The target was the type I-E CRISPR-associated protein Cas6/Cse3/CasE from Nocardiopsaceae, a member of a family that processes CRISPR RNA. The site comprised a face of β-strands bearing both hydrophobic and charged side chains, an adjoining helical segment and the C-terminal loop. The binder was a 120-residue nanobody.

Target sequence: MKPPEQLWLTRAVLTGAQAAALTRNASHMHRKVMAMFPDGLGDQARRTAGALYRLEPSGPRIQLLVQSGIAPDLTGFDQARTVSLLPLLENLTRGRTVHYRIAANPVKAVPDPADPKKRGTRKALYGAEAEKWWRRKAEQAGLAPDLVSSQRHDLASDPPLTRHKRARHQDPGEEGKAKRLFNSGVRFDGTAEITDPDLLLPALLEGIGRGRSYGLGMLSLAPAGRR

Starting nanobody sequence: QVQLQESGGGLVQPGGSLRLSCAASGLTDGINIMSWYRQAPGKERELVATTYGSGTTIQYADSVKGRFTISRDNAKNTVSLQMNSLKPEDTAVYYCNLVKIYLTDFDDYWGQGTQVTVSS

Here is the predicted structure of the unmutated complex.
């Protein structure tokens, strides 16, 4: 994959009202993020903008973090700033140690006990099983994790889940959407060695795992040492 | 903790030159982006110049292009602003800024500011 000409990281510190609104409903969060980008991006607007995002605590407040390939419009946020991540890309070389953070939806397929040939459900993973899931995903992304820690990554509110919701065609990462799985994310932090930059670059740009339209899968990296 | 030490301000006649310098200490893991900002009395602080990464990516405000040059010495962790062909409208307090990006944390650090006055 060719390195992009632009890559942006935006931090917006949310007001109490914004935090409450965005954390209550994942569709509102997605819509608020996509409003930072032009309307004419077509049916796959998130992918076209290269947008990934995550909510995090920032001291006593909540921050919204957005990675994008298009410079975002910060209108609608009182305290927001965008910086280029191109310097990070300069540091993604084989053998380098990085610090990482990612909130993801670790799952495994569970066969239907009544009919093993029938599509079963997905079961959320926690603890050691989630960390095993992450190690496998990281290796597929060209990272060799050394330190791994995990903790629950809540979106602050759990809207009622229904089995009747289905993924829309314009958002293919949401096939067979099960809202409970989005509300049970796991945040991984640690250190890793870069083993394959050619695998790492697309994983960084496209995200890892399910729920990218709902604030999961954004891989954050920092080089070890000063840059 | 990151600390920024600025120097080089002063009084100069129009058409003159000044060189500002900013030394950074306490740098840690992550990406450090260094910039100069300025603030004239009664106005908002504005970006003057910024340098990214290894110093190969540079951005200038339109009002200073061709007259100001930002440079970075990574061995000394310093950033400098060479200001040539100075005009009265360049009069301002100039601030060194460092943005530290560690994973997803943005921390802004600011120097104390140095006064630049361009006057007859």
């Amino acid at each position: 994959m060719k390195p992009p000409e632009q890559l942006w990281l935006t931090r917006a510190v949310l007001t109490g009202a914004q935090a409450a609104a965005l954390t209550r409903n994942a569709s509102h969060m997605h819509r608020k993020v996509m409003a930072m980008f032009p309307d004419g991006l077509g049916d796959q607007a998130r992918r076209t903008a290269g947008a990934l995002y995550r909510l995090e605590p920032s001291g006593p407040r909540i921050q919204l973090l957005v990675q994008s390939g298009i410079a975002p419009d910060l209108t609608g946020f009182d305290q927001a700033r965008t910086v280029s991540l191109l310097p990070l890309l300069e540091n993604l070389t084989r053998g380098r140690t990085v610090h990482y953070r990612i909130a993801a939806n670790p799952v495994k397929a569970v066969p239907d006990p009544a009919d093993p040939k029938k599509r079963g459900t997905r079961k959320a993973l926690y603890g050691a099983e989630a960390e095993k899931w992450w190690r496998r995903k990281a290796e597929q992304a060209g990272l060799a994790p050394d330190l791994v820690s995990s903790q629950r990554h809540d979106l602050a509110s759990d809207p009622p889940l229904t089995r009747h919701k289905r993924a829309r065609h314009q958002d293919p990462g949401e096939e067979g959407k099960a809202k409970r799985l989005f509300n049970s994310g796991v945040r991984f932090d640690g250190t890793a060695e870069i083993t394959d930059p050619d695998l790492l670059l697309p994983a960084l740009l496209e995200g890892i795992g399910r729920g990218r339209s709902y604030g999961l899968g954004m891989l954050s990296l920092a080089p070890a040492g000063r840059r | 903790q990151v600390q920024l030490q600025e120097s080089g301000g002063g009084l100069v006649q129009p058409g003159g030159s000044l060189r500002l310098s900013c030394a950074a200490s306490g740098l840690t893991d992550g990406i450090n982006i260094m910039s100069w900002y300025r603030q004239a009395p009664g106005k908002e602080r504005e970006l003057v110049a910024t340098t990214y990464g290894s110093g190969t990516t540079i951005q200038y405000a339109d009002s200073v292009k061709g007259r100001f040059t930002i440079s970075r010495d990574n061995a000394k962790n310093t950033v400098s602003l060479q200001m040539n062909s100075l005009k009265p409208e360049d009069t301002a307090v100039y601030y060194c800024n460092l943005v530290k990006i560690y994973l997803t944390d943005f921390d802004d650090y600011w120097g104390q500011g140095t006064q630049v006055t361009v006057s007859s």

Residues were numbered sequentially along each chain, not by an antibody scheme. All structures and outcomes came from computational prediction, and none was measured in the laboratory.

In the starting model, the binder's CDR1 lay along the target's Pro223–Gly225 and reached His99, Pro87 and Leu88, while CDR2 touched Ser84 and Pro87. CDR3 spread across the strands, where the binder's Asp108 formed a salt bridge with the target's Arg81. Each candidate was made from the best design so far and compared with it.

## Candidate 1: Thr28Ile

Thr28Ile in CDR1 ranked lower and was dropped. Threonine had only grazed the target's Gly225, and with isoleucine the complex could not be modelled with confidence. So marginal a contact did not explain the result.

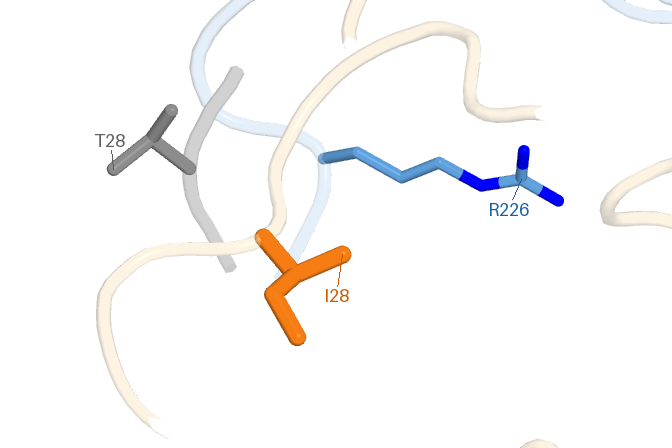
Thr28Ile near the target's Arg226, with the old side chain in gray, the new one in orange and target residues in blue. Here and below, any dashes link polar atoms that lie close in one sampled model; some don't hold up in repeat predictions, and the text doesn't count them.

## Candidate 2: Phe106Ile

Phe106Ile in CDR3 was predicted to boost binding and was carried forward. Phenylalanine had rested against the target's Leu9, Arg11 and Val83; isoleucine retained Leu9 and Val83. Elsewhere, the binder's Ile31 reached the target's Asn91, and its Tyr52 left Ser84. A smaller, branched side chain may have fitted this aliphatic patch more comfortably than a ring.

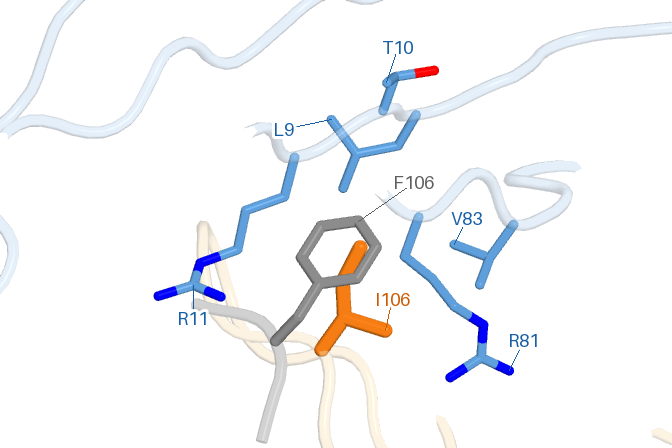
Phe106Ile beside the target's Leu9, Arg11, Arg81 and Val83.

## Candidate 3: Ile31Pro + Tyr52Trp + Val99Asn

With Ile31Pro + Tyr52Trp + Val99Asn, computed binding went down sharply, and the edits were discarded. Ile31 in CDR1 had contacted the target's Pro87, Leu88, Asn91 and Pro223, Tyr52 in CDR2 had met Pro87 and Glu90, and Val99 in CDR3 had brushed Arg81 and Val83. No reliable pose emerged. Proline could have distorted the loop, or tryptophan crowded the helix, but the effects could not be separated.

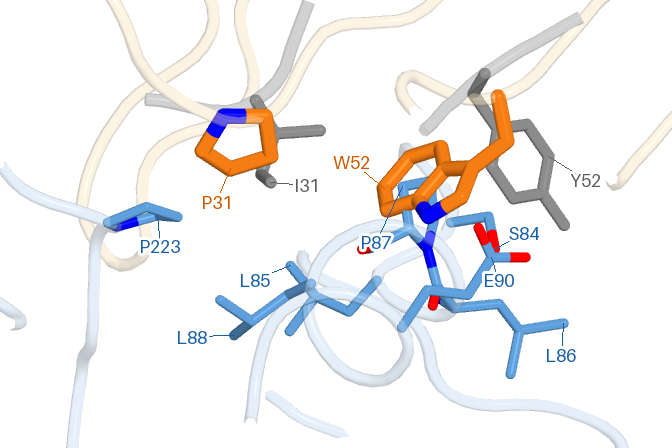
Tyr52Trp and Ile31Pro, laid onto the earlier design's pose, near the target's Ser84–Leu88, Glu90 and Pro223.

## Candidate 4: Ile33Phe + Tyr52Lys + Tyr102Trp

Ile33Phe + Tyr52Lys + Tyr102Trp gave a much poorer predicted binder and was not kept. Ile33 in CDR1 and Tyr52 had both leaned on the target's Pro87. Tyr102 in CDR3 had lain against His99 and Ala222, hydrogen bonding to the histidine. The variant's placement was uncertain. Added bulk at 33 or 102, or a charge replacing the ring at 52, might each have disturbed this packing.

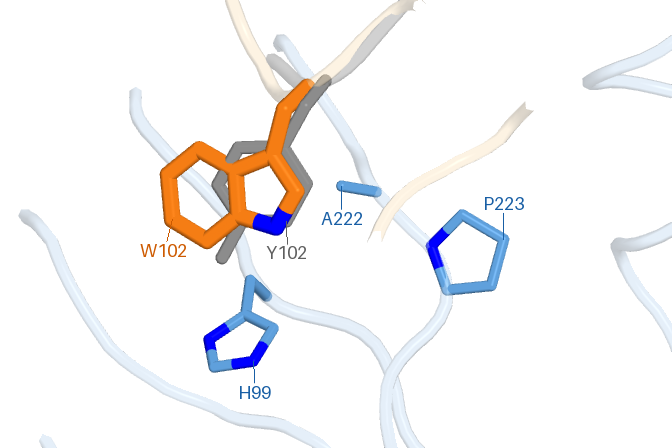
Tyr102Trp beside the target's His99, Ala222 and Pro223.

## Candidate 5: Asp29Glu + Tyr52Glu + Thr56Trp

Asp29Glu + Tyr52Glu + Thr56Trp ranked far lower and was set aside. Asp29 in CDR1 had sat against the target's Ala224 and hydrogen bonded to the Gly225 backbone, while Tyr52 and Thr56 in CDR2 had respectively touched and hydrogen bonded to Glu90. The model found no dependable arrangement. Glutamate at 52 might have repelled Glu90, although the longer acid at 29 or the bulky ring at 56 could also have been responsible.

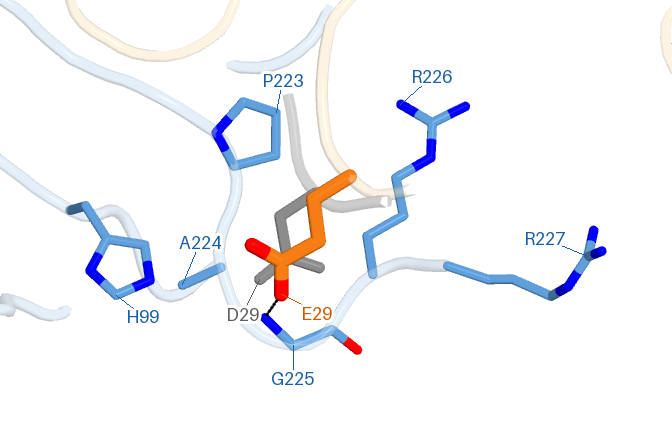
Asp29Glu near the target's His99 and Pro223–Arg227.

## Candidate 6: Tyr102Phe

Predicted binding was improved by Tyr102Phe, which joined Phe106Ile in the best design so far. Removing the hydroxyl ended the hydrogen bond to the target's His99, but the ring stayed against His99 and Ala222. The binder's Thr104 also gained contact with Leu9, and its Ile106 with Arg81. Ring packing apparently mattered more than the hydrogen bond, which may not have repaid the cost of taking a hydroxyl out of water.

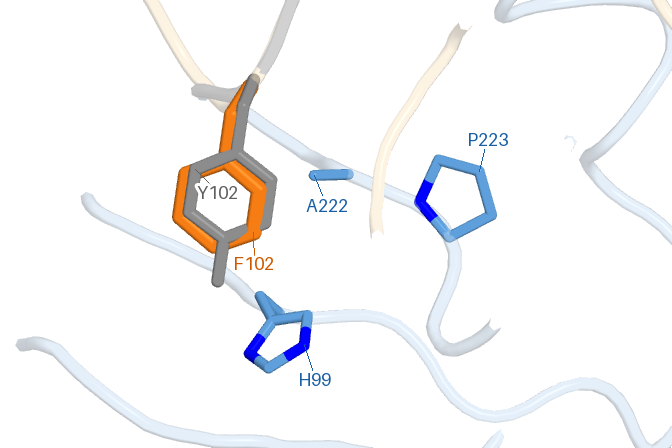
Tyr102Phe beside the target's His99, Ala222 and Pro223.

## Candidate 7: Asp29Tyr

Asp29Tyr was predicted to diminish binding greatly and was rejected. Tyrosine still touched the target's His99, Ala224 and Gly225, but lacked the aspartate's hydrogen bonds to His99 and the Gly225 backbone. Nearby, the binder's Leu27 and Gly30 lost contacts with the target's tail, although Thr104 gained a hydrogen bond to Glu56. This suggested that position 29 needed a short, precisely placed hydrogen bond acceptor, consistent with the combination containing Asp29Glu.

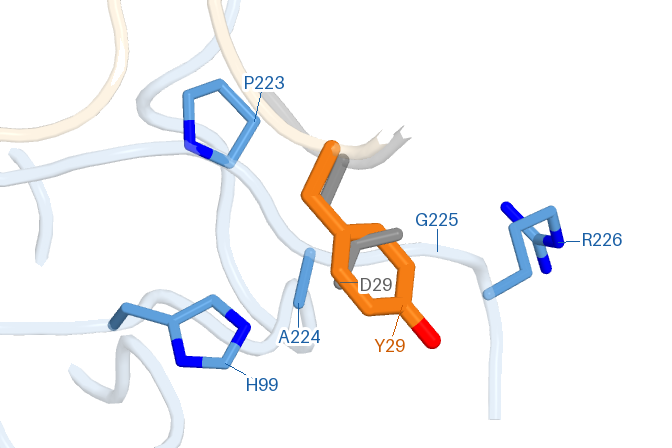
Asp29Tyr near the target's His99 and Pro223–Arg226.

## Candidate 8: Gly30Asp

Computed binding fell steeply with Gly30Asp in CDR1, so glycine was retained. Its backbone had hydrogen bonded to that of the target's Pro223, Gly225 and Arg227, whereas aspartate made no lasting contact. The neighbouring Asp29 also lost His99 and Ala224, and Leu27 lost Arg226. New contacts from the binder's Tyr52 to Ser84 and Thr104 to Glu56 did not compensate. Having no side chain probably let glycine bring the backbones close together.

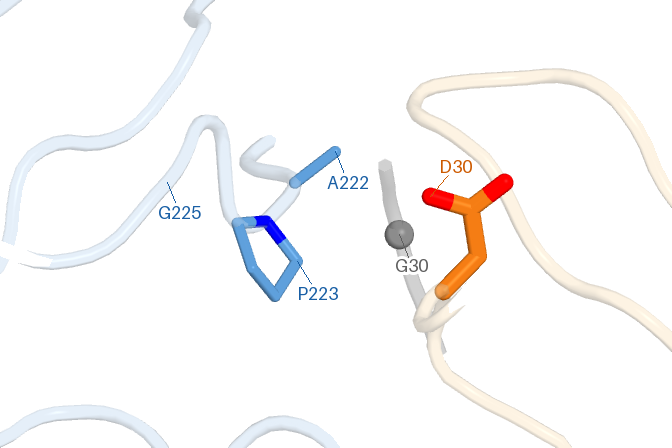
Gly30Asp beside the target's Ala222, Pro223 and Gly225.

## Candidate 9: Ile31Gln + Asn32Asp + Gly53Ser

Ile31Gln + Asn32Asp + Gly53Ser was a poorer predicted binder and went no further. Gln31 kept the target's Pro87, Leu88 and Pro223, lost Asn91 and hydrogen bonded to the Leu88 backbone. In CDR1, position 32 exchanged a backbone hydrogen bond with Arg227 for a salt bridge with Arg226, while in CDR2 position 53 lost its faint contact with Arg227. The binder's Gly30 no longer bonded to Gly225 or Arg227, and its Arg72 came near the like-charged Arg226. That repulsion, or a polar amide in a hydrophobic patch, may have outweighed the new bonds.

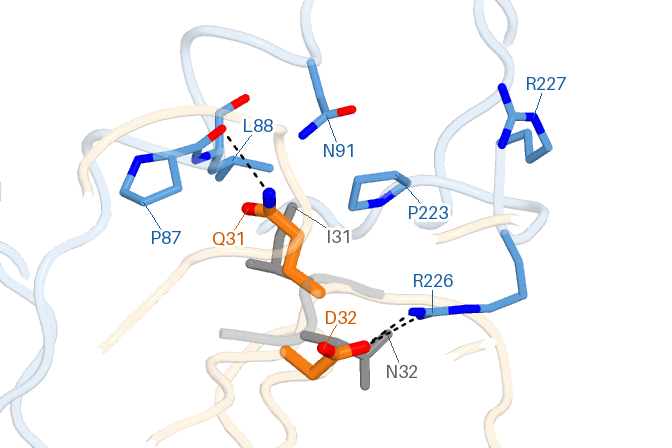
Ile31Gln and Asn32Asp near the target's Pro87, Leu88, Asn91, Pro223, Arg226 and Arg227.

## Candidate 10: Leu103Trp

Leu103Trp in CDR3 strongly reduced predicted binding and was abandoned. Leucine had nestled between the target's His99–Arg101 and Ser220–Ala222 strand segments. With tryptophan, the nanobody could not be placed reliably, probably because the indole was too large for that space.

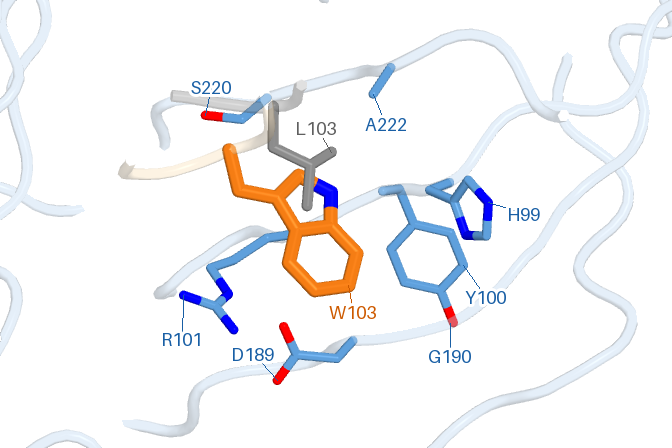
Leu103Trp among the target's His99–Arg101, Ser220 and Ala222.

## Candidate 11: Leu27Arg + Asp29Gln + Thr104Ala

Leu27Arg + Asp29Gln + Thr104Ala ranked much lower, and none of the edits was kept. Leu27 in CDR1 had engaged the target's Arg226 through packing and a backbone hydrogen bond, Asp29 had bonded to His99 and Gly225, and Thr104 in CDR3 had touched Leu9 and Leu65. No trustworthy pose was obtained. Losing Asp29 was a plausible cause, given Asp29Tyr, but placing arginine beside Arg226 or trimming position 104 could have contributed.

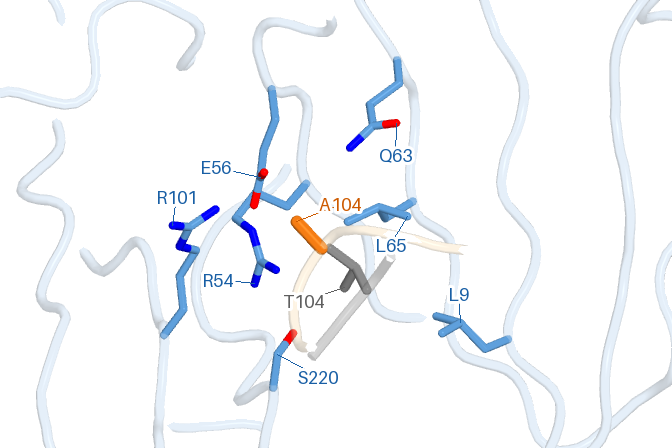
Thr104Ala near the target's Leu9, Arg54, Glu56, Leu65 and Arg101.

## Candidate 12: Ile31Leu + Gly55Ser + Thr104Asp

Computed binding went up with Ile31Leu + Gly55Ser + Thr104Asp, and all three edits were carried forward. Leu31 retained the target's Pro87, Leu88 and Pro223, though not Asn91. Ser55 in CDR2 hydrogen bonded to Glu90, where glycine had made no stable contact. Asp104 gave up Leu9, kept Leu65, and formed salt bridges with Arg54 and Arg101 and a backbone hydrogen bond to Arg11, which the binder's Ile106 now also touched.

The arginines plausibly offset the closeness of Asp104 to the target's acidic Glu56, but no edit was tested alone. The binder's Gly30 again lost its bonds to Gly225 and Arg227, suggesting that these were dispensable.

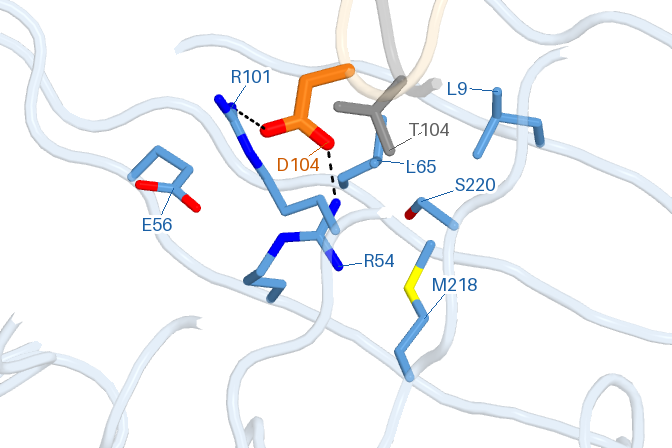
Thr104Asp near the target's Leu9, Arg54, Glu56, Leu65 and Arg101.

## Candidate 13: Thr57Arg

Thr57Arg in CDR2 left predicted binding essentially unchanged and was not adopted. A salt bridge replaced the threonine's hydrogen bond to the target's Glu90, while the binder's Asp104 lost its backbone bond to Arg11. Pairing charges here seemed to bring little net benefit, perhaps because water competed for them.

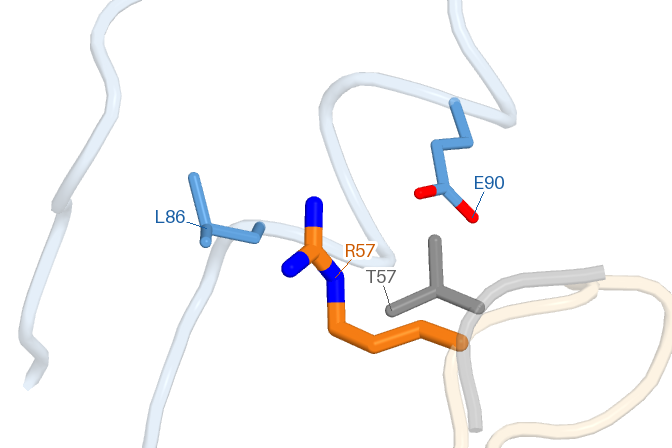
Thr57Arg beside the target's Leu86 and Glu90.

## Candidate 14: Thr57Gln

Thr57Gln ranked about level with the best design so far, so threonine stayed. Glutamine only skimmed the target's Leu86 and Glu90, without the hydrogen bond, and the binder's Asp104 and Ile106 lost contact with Arg11. Together with the arginine variant, this implied that position 57 contributed little.

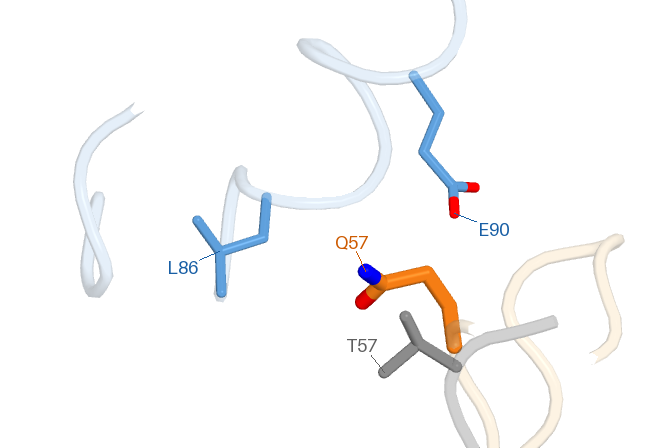
Thr57Gln beside the target's Leu86 and Glu90.

## Final design and target preferences

The best design overall was candidate 12, carrying Ile31Leu + Gly55Ser + Tyr102Phe + Thr104Asp + Phe106Ile. It ranked far higher than the starting nanobody, and its interface was predicted with confidence.

Final nanobody sequence: QVQLQESGGGLVQPGGSLRLSCAASGLTDGLNIMSWYRQAPGKERELVATTYGSSTTIQYADSVKGRFTISRDNAKNTVSLQMNSLKPEDTAVYYCNLVKIFLDDIDDYWGQGTQVTVSS

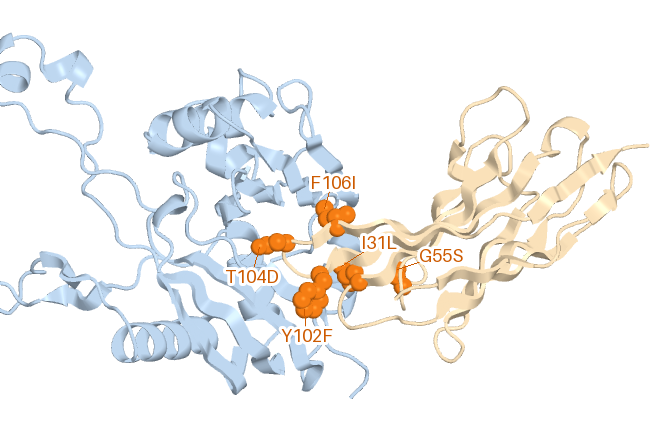
The final complex, with the target in pale blue, the binder in pale orange and side chains that differ from the start as orange spheres.

In CDR3, the predictions favored moderately sized hydrophobic side chains: phenylalanine at 102 against the target's His99 and Ala222, leucine at 103 between the strands, and isoleucine at 106 on Leu9 and Val83. In CDR1, they favored aspartate at 29 for His99 and the Gly225 backbone, and glycine at 30 for the Pro223 backbone. An acid at 104 facing Arg54 and Arg101, leucine at 31 on Pro87, Leu88 and Pro223, and serine at 55 beside Glu90 were supported only as a group.

The predictions argued against tryptophan at 103, tyrosine at 29, aspartate at 30 and isoleucine at 28. Replacing Tyr52 also fared poorly, though always alongside other edits, whereas position 57 tolerated both polar substitutions. Overall, they favored close-fitting hydrophobic CDR3 side chains and an intact Asp29–Gly30 pair over added bulk.